User: The target is a histidine-containing phosphotransfer protein from Apioideae: MEAMNQLQQQYVDYLSSLYREGLLEKQFLNIQKLQDENHPQFVREVLTLYFDDSERLLHTLDTALNQTDVDYAQVHHSALDIYESSLSFGTQRVQNVCVTFRSCYYAKDLDGCLRCLQQLKDEYYLVKGKLQTLLTLEQQIVAAGGSMPIVE

The starting minibinder is: RRRRRRRRSDRRQRRRLRRLLDRAEAKFPALARRIESGDDDDDDGNRRGLLELVQRLLNMIAAIEEDDEEGKELREEARDFIYDILEVARRR

In silico complex, binder last:
């Protein structure tokens, strides 16, 4: 009982901090609301798609920007895909870097693009690690027989 | 008056969202077959396609007003469809 209450409080405090720090925004809550007893792995499963595709896109960007003759159309399309995914999953800091990155690849500013790509990787892997911790806390609560608290 | 204007806007939005759901459902079977066959000609593109469908459905669900019975049904259909997509993403 007390261990369960501690896990649930840990989860609430942790998730609240992600919103407060601007790592997540309200669209992520909309995703969480779709998970229920009948679909207990929903958040984990949609996040897996997001993580796999984001990392493929980051690799594509890295490869494209390190070519002798940079394919800025490929950079544009891959960066737009990351941006649109970040909107749908509510990863706010990733969204913000994508906006700055757009200015750089529209100008074909290679140095700016390389800096933005590094920032994009930094923010993406930061929020991925945070979300993986969140999923671990969720699994610990479920394994202990508890319900997931709602954070608004 | 405010409620009446809001109901008209909601009806137009629900019709638009219904069309989006129908288009997503039309695209999904071919995409699922390509992924389930295991051919690797464009596996990254096919899996990007799954994510794009999920993104559209999540955005659509966020736009649906919860108090309307038709909106509740549409949200349920979109959520159920996301689960069908996730089945394919799990690779069988």
């Amino acid at each position: 009982m007390e261990a369960m209450n501690q896990l649930q409080q840990q989860y609430v405090d942790y998730l609240s901090s992600l919103y407060r720090e601007g790592l997540l925004e309200k669209q992520f809550l909309n995703i969480q609301k779709l998970q229920d007893e009948n679909h207990p792995q929903f958040v984990r499963e949609v996040l897996t798609l997001y993580f796999d595709d984001s990392e493929r896109l980051l690799h594509t960007l890295d490869t494209a920007l390190n070519q002798t003759d940079v394919d800025y159309a490929q950079v544009h399309h891959s960066a737009l895909d990351i941006y649109e995914s970040s909107l749908s999953f509510g990863t706010q800091r990733v969204q913000n870097v994508c906006v700055t990155f757009r200015s750089c690849y529209y100008a074909k500013d290679l140095d700016g693009c390389l800096r933005c790509l590094q920032q994009l990787k930094d923010e993406y892997y930061l929020v991925k690690g945070k979300l993986q911790t969140l999923l671990t806390l969720e699994q610990q609560i479920v394994a202990a027989g508890g319900s997931m608290p709602i954070v608004e | 008056r405010r409620r009446r204007r809001r109901r008209r806007s909601d009806r137009r939005q629900r019709r638009r969202l219904r069309r989006l759901l129908d288009r997503a459902e039309a695209k999904f079977p071919a995409l699922a077959r390509r992924i389930e066959s295991g051919d690797d000609d464009d596996d990254d593109g096919n899996r990007r396609g799954l994510l794009e469908l999920v993104q559209r459905l999540l955005n659509m669900i966020a736009a649906i007003e919860e108090d309307d019975e038709e909106g509740k049904e549409l949200r349920e259909e979109a959520r159920d469809f996301i689960y069908d997509i996730l089945e394919v993403a799990r690779r069988r």

How does it sit?

Advisor: Binder helix 2 sets R48 against target D53 and D81, and L51 and L58 against target F89. Helix 3 covers target L34, F42, V46 and L49. All structures and outcomes here are computed predictions, not laboratory measurements.

User: The start is our incumbent, the best design so far. What about R48H/Q55L/L58K? R48 pairs with those target aspartates, Q55 hydrogen-bonds to target S85, and L58 touches target I31 and F89.

Advisor: Predicted binding is far weaker. No reliable pose emerges, but removing salt bridges while bringing charge to a hydrophobic patch is plausibly costly.

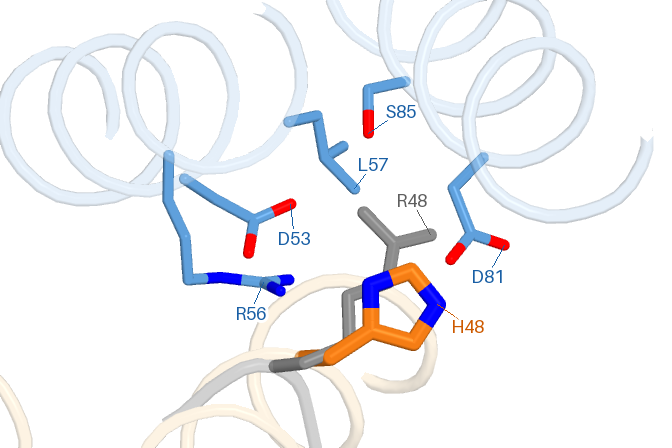
R48H overlaid on the earlier pose, with the old side chain gray, the new orange, and target residues including D53 and D81 blue. These views use one predicted model apiece and draw its polar contacts as dashes; only those that persist from model to model count as bonds in the text.

User: And R48E/Q55Y, replacing the same arginine and glutamine?

Advisor: This mutant is inferior by the score. Y55 hydrogen-bonds to target D53, but E48 loses the salt bridges and probably repels target D81.

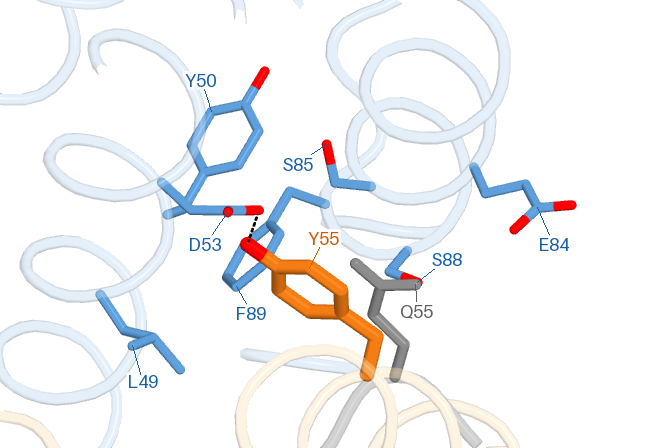
Q55Y near target D53, S85 and F89.

User: What of N59S/A62Q? N59 hydrogen-bonds to target S88; A62 grazes target Q27 and N30.

Advisor: Predicted binding is about unchanged, so the incumbent stays. Q62 remains peripheral, and S59 loses the hydrogen bond, which seems dispensable.

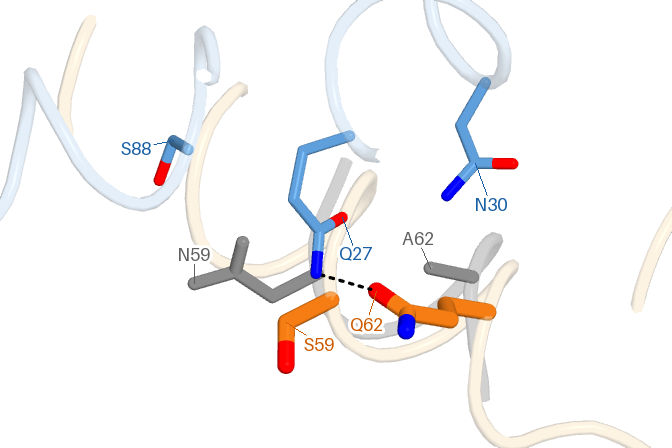
N59S/A62Q near target Q27, N30 and S88.

User: How about Q55H/L58T/N59Y? The originals touch target S85, S88, I31 and F89.

Advisor: It is predicted to impair binding greatly. Hydrogen bonds to both target serines vanish, and binder positions 51 and 58 lose target F89. Polar and hydrophobic losses may both contribute.

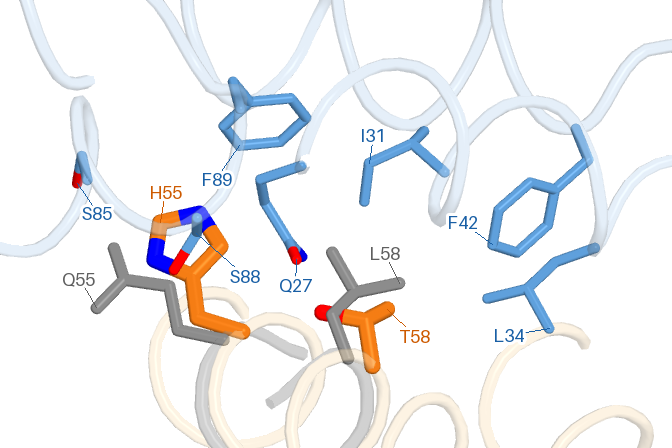
Q55H/L58T near target I31, S85 and F89.

User: And Q55E/R75Q? Q55 meets target S85 and S88; R75 has no steady partner.

Advisor: Predicted binding is stronger, making this the incumbent. E55 keeps the hydrogen bond to target S85 and adds target F89, while binder N59 bonds to target Q27. A carboxylate may accept serine's hydrogen bond better, though R75Q could also contribute.

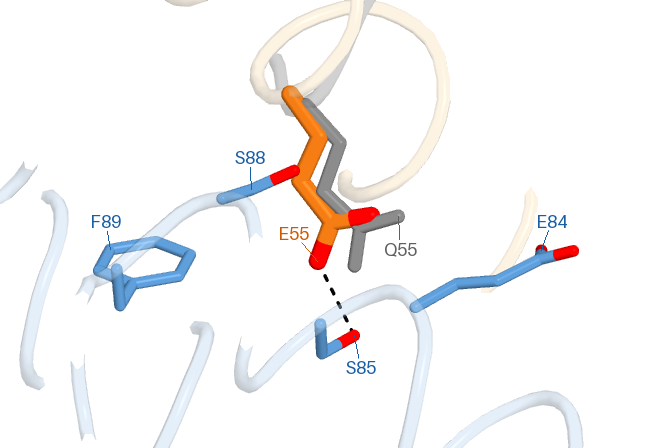
Q55E near target S85, S88 and F89.

User: What about D44E/E76A/I82L? D44 touches target R56, I82 touches target F42, and E76 has no lasting contact.

Advisor: It roughly ties by the score and is not kept. E44 and L82 retain those partners, as might be expected from conservative swaps.

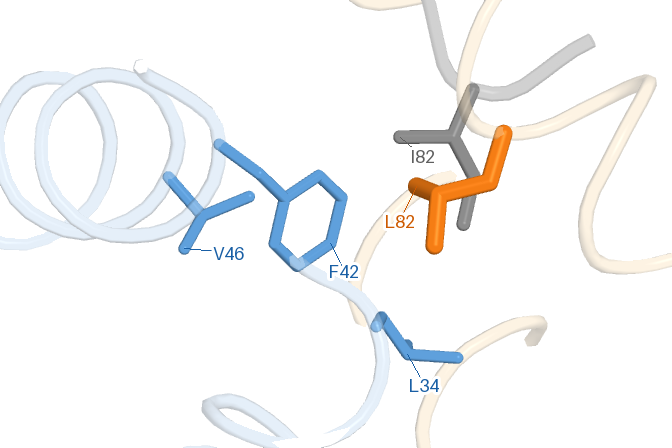
I82L near target L34, F42 and V46.

User: And R48Y/L58F? R48 bonds to target D53, D81 and S85; L58 now rests against target I31 and F42.

Advisor: The pair is expected to reduce affinity. F58 reaches target I31, V46, S88 and F89, and Y48 hydrogen-bonds to target D81. Neutral tyrosine cannot form salt bridges, which may outweigh the added packing.

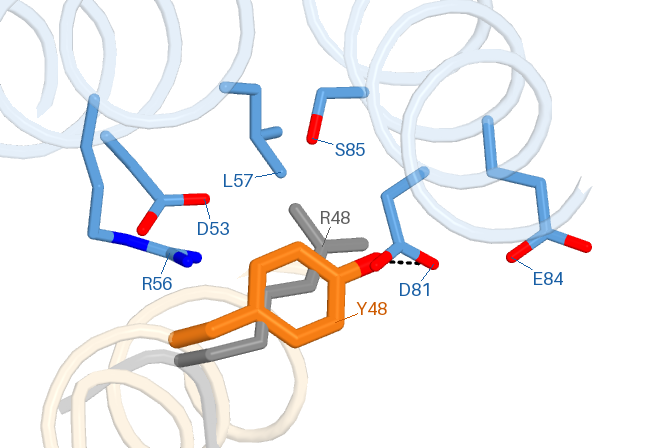
R48Y near target D53, R56 and D81.

User: How does L51F/Y83A/R90S fare? L51 touches target L49, D53 and F89, Y83 covers target H39 and F42, and R90 pairs with target E45.

Advisor: It is far inferior by the score. F51 adds target Y50 and S85, but A83 only brushes target H39 and S90 loses the salt bridge. Helix 3 probably gives up too much grip.

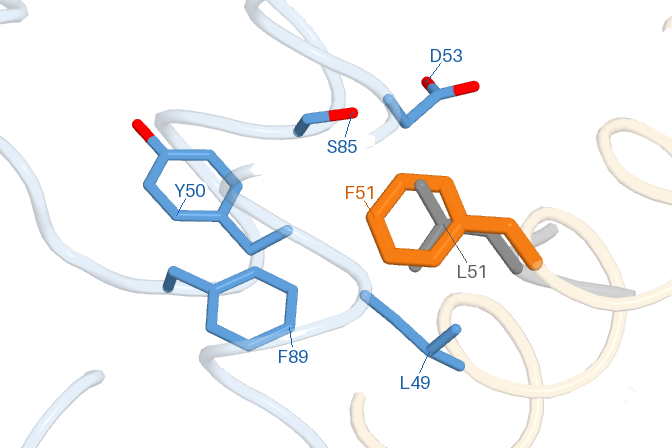
L51F near target L49, Y50 and F89.

User: And E55D/R79Q/R90L? E55 bonds to target S85, while R79 and R90 pair with target D36 and E45.

Advisor: Expected affinity is similar, and the incumbent remains. The pose shifts: D55 hydrogen-bonds to target Q27 and S88, Q79 to target D36 and the L34 backbone, and L90 meets target L49, D53 and F89. These contacts may offset the lost salt bridges.

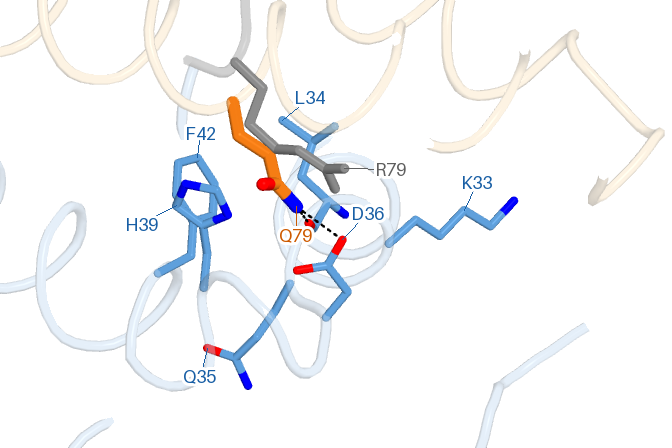
R79Q near target L34, D36 and H39.

User: What about R48Y/V54I? R48 bridges the target aspartates; V54 skims target V46 and L49.

Advisor: This is predicted to diminish binding. I54 gains no real contact, and Y48 touches both aspartates without complementing their charge, the likelier cost.

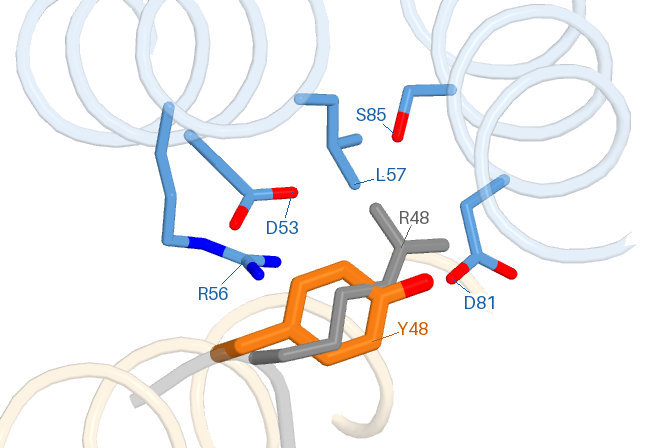
R48Y near target D53, D81 and S85.

User: And E55L/A62Y/A89F? The originals meet target S85, N30 and L49, respectively.

Advisor: Predicted binding is weaker. Y62 adds target K33 and L34, and binder F89 stays on target L49. L55 cannot hydrogen-bond to target S85, which may explain part of the decline.

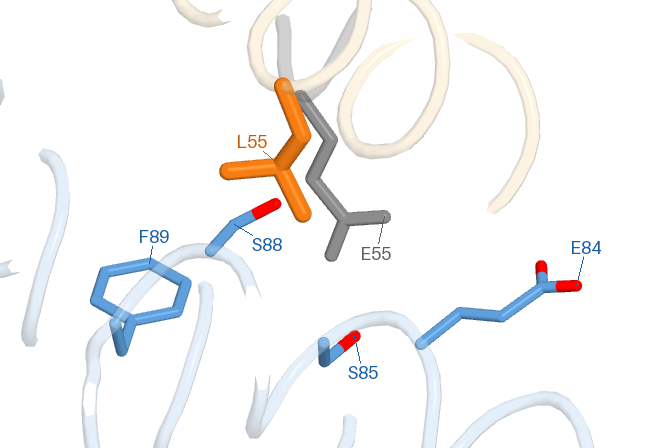
E55L near target S85, S88 and F89.

User: What of V54M/E55Q? V54 hardly reaches target V46 and L49; E55 contacts target S85, S88 and F89.

Advisor: The mutant is inferior by the score. M54 settles against both its neighbours, but Q55 loses target F89 and binder L51 loses target L49. Either crowding by methionine or the return to glutamine could be responsible.

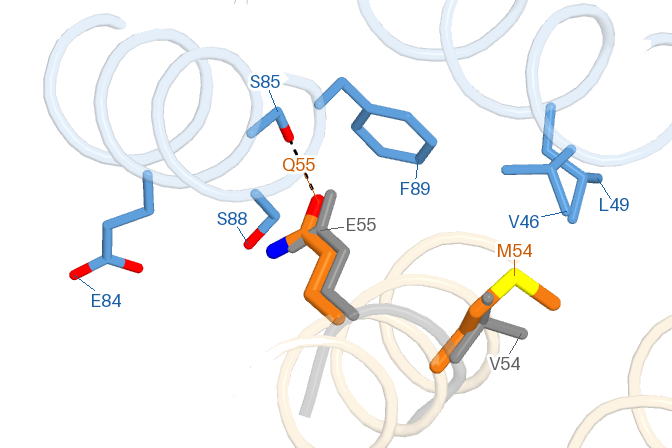
V54M/E55Q near target V46, L49 and S85.

User: And L51R/Y83F? L51 lies against target L49, D53 and F89, and Y83 against target H39 and F42.

Advisor: It is expected to reduce affinity sharply. F83 keeps its partners, but R51 leaves the hydrophobic contacts for target D53, D81 and S85, apparently competing with binder R48, which loses contacts there.

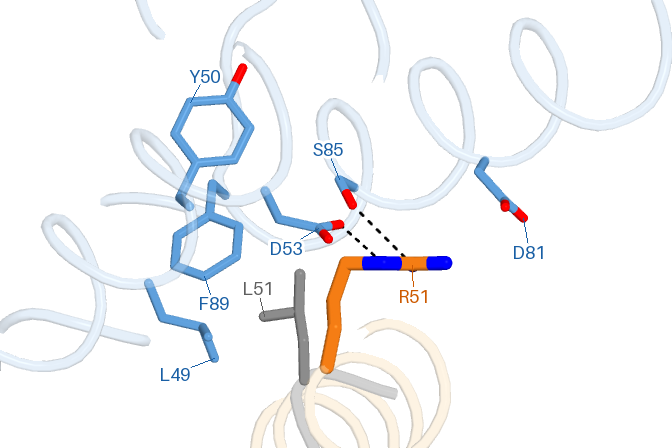
L51R near target D53, D81 and F89.

User: How about L58F/I61V/R92L? L58 touches target I31 and F42, I61 touches target L34, and R92 has no steady partner.

Advisor: It is predicted to boost binding and becomes the incumbent. F58 lies against target I31, S88 and F89, V61 eases off target L34, and L92 stays unengaged. Binder R47 gains target L49, D52 and D53. The aromatic ring may fill its patch better, although no mutant isolates it.

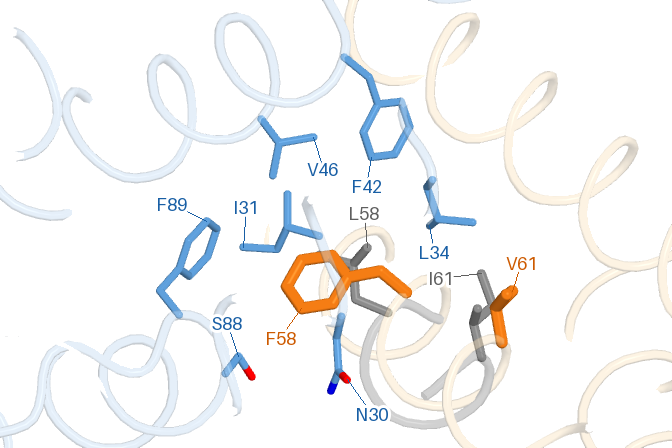
L58F/I61V near target I31, L34 and F89.

User: And R48Y/K72R? R48 holds both target aspartates, including the D81 backbone; K72 makes no stable contact.

Advisor: Predicted binding is much weaker. R72 finds no partner, and Y48 hydrogen-bonds to target D81 without the salt bridges, probably the main loss.

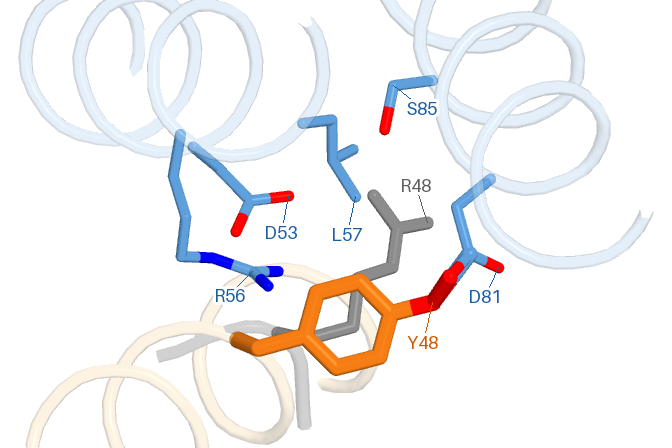
R48Y near target R56 and D81.

User: What about R47Y/L51K/Y83F? R47 touches target L49, D52 and D53; L51 touches target L49, Y50, D53 and F89; Y83 hydrogen-bonds to the target backbone at Q41 and F42.

Advisor: It is predicted to impair binding severely. Y47 adds target R56. K51 pairs with target D53 but leaves target Y50 and F89, while binder R48 loses its bridge to that aspartate, again suggesting competition. F83 lacks the hydroxyl for the backbone bonds.

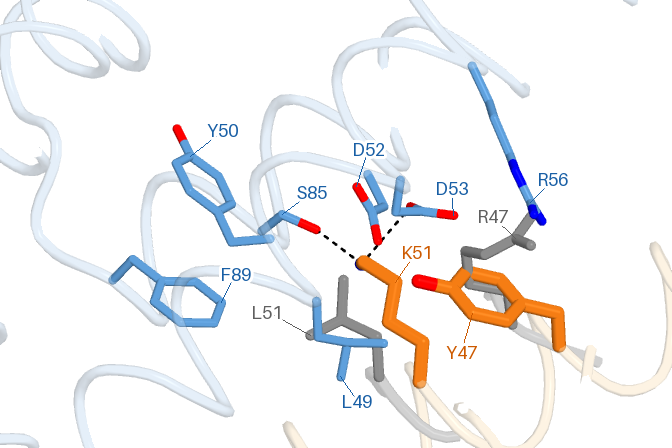
R47Y/L51K near target L49, D52 and D53.

User: And R7P/R48Y? R7, in helix 1, has no steady contact; R48 bonds to target D53, D81 and S85.

Advisor: By the score, it is far inferior. Y48 again hydrogen-bonds to target D81 but forfeits the salt bridges. P7 stays off the interface, though proline could disturb its helix.

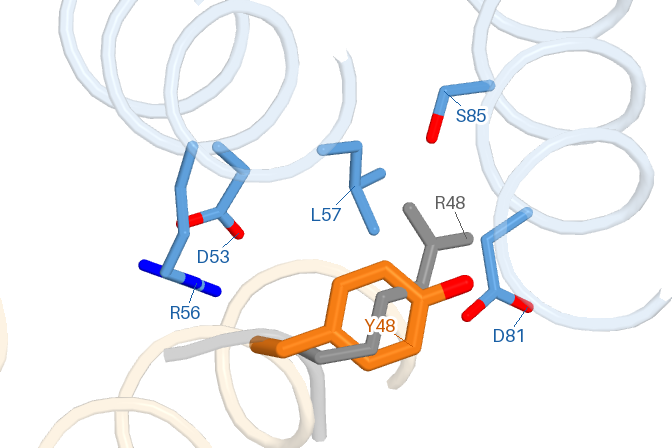
R48Y near target D53, L57 and D81.

User: What of R6S/D43A/R48Y? Of these, only R48 steadily engages the target, at those same residues.

Advisor: It is predicted to diminish binding greatly. S6 and A43 remain unengaged, and Y48 touches target D53 and D81 without polar bonds. Lost charge pairing is the likely cause.

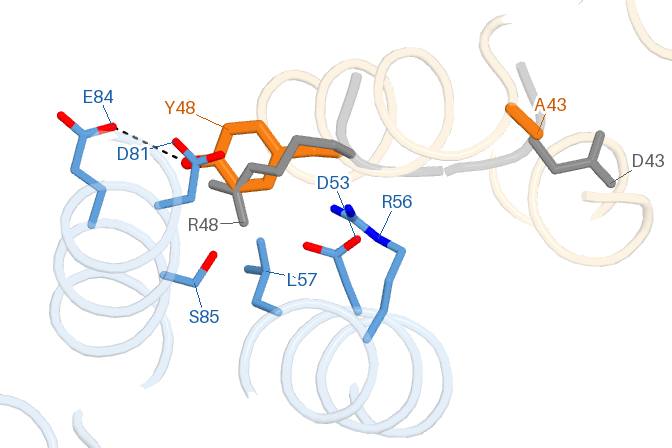
D43A/R48Y with target D53, R56 and D81.

User: Which design is best overall?

Advisor: The one carrying Q55E/L58F/I61V/R75Q/R92L, whose predicted binding is far stronger than the start's: RRRRRRRRSDRRQRRRLRRLLDRAEAKFPALARRIESGDDDDDDGNRRGLLELVERLFNMVAAIEEDDEEGKELQEEARDFIYDILEVARRL

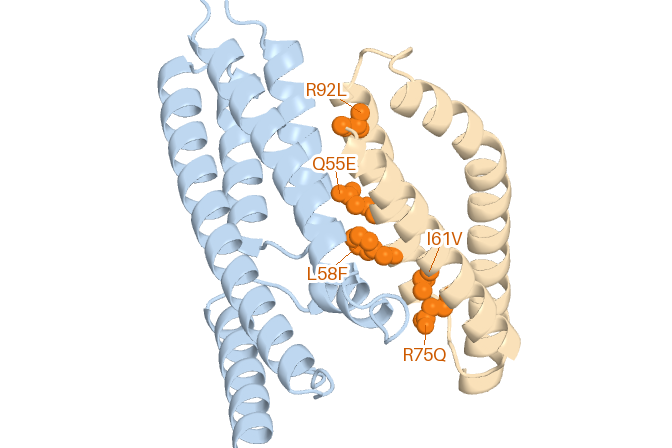
The final complex, with the target pale blue, the binder pale orange, and side chains changed from the start as orange spheres.

User: What does this target want from a binder?

Advisor: On helix 2, the predictions favor arginine at 48 for target D53 and D81, and leucine at 51 for target L49, Y50 and F89. They also favor a hydrogen-bond acceptor such as glutamate at 55 for target S85, and a large hydrophobic residue such as phenylalanine at 58 for target I31 and F89.

On helix 3, the favored design pairs R79 and R90 with target D36 and E45, lays Y83 against target H39 and F42, and covers target F42, V46 and L49 with I82 and L86.

The predictions argue against removing the positive charge at binder position 48, adding one at 51, making 58 polar, or shortening 83 and 90 together. Because the mutations come in groups, each single-position preference remains an inference.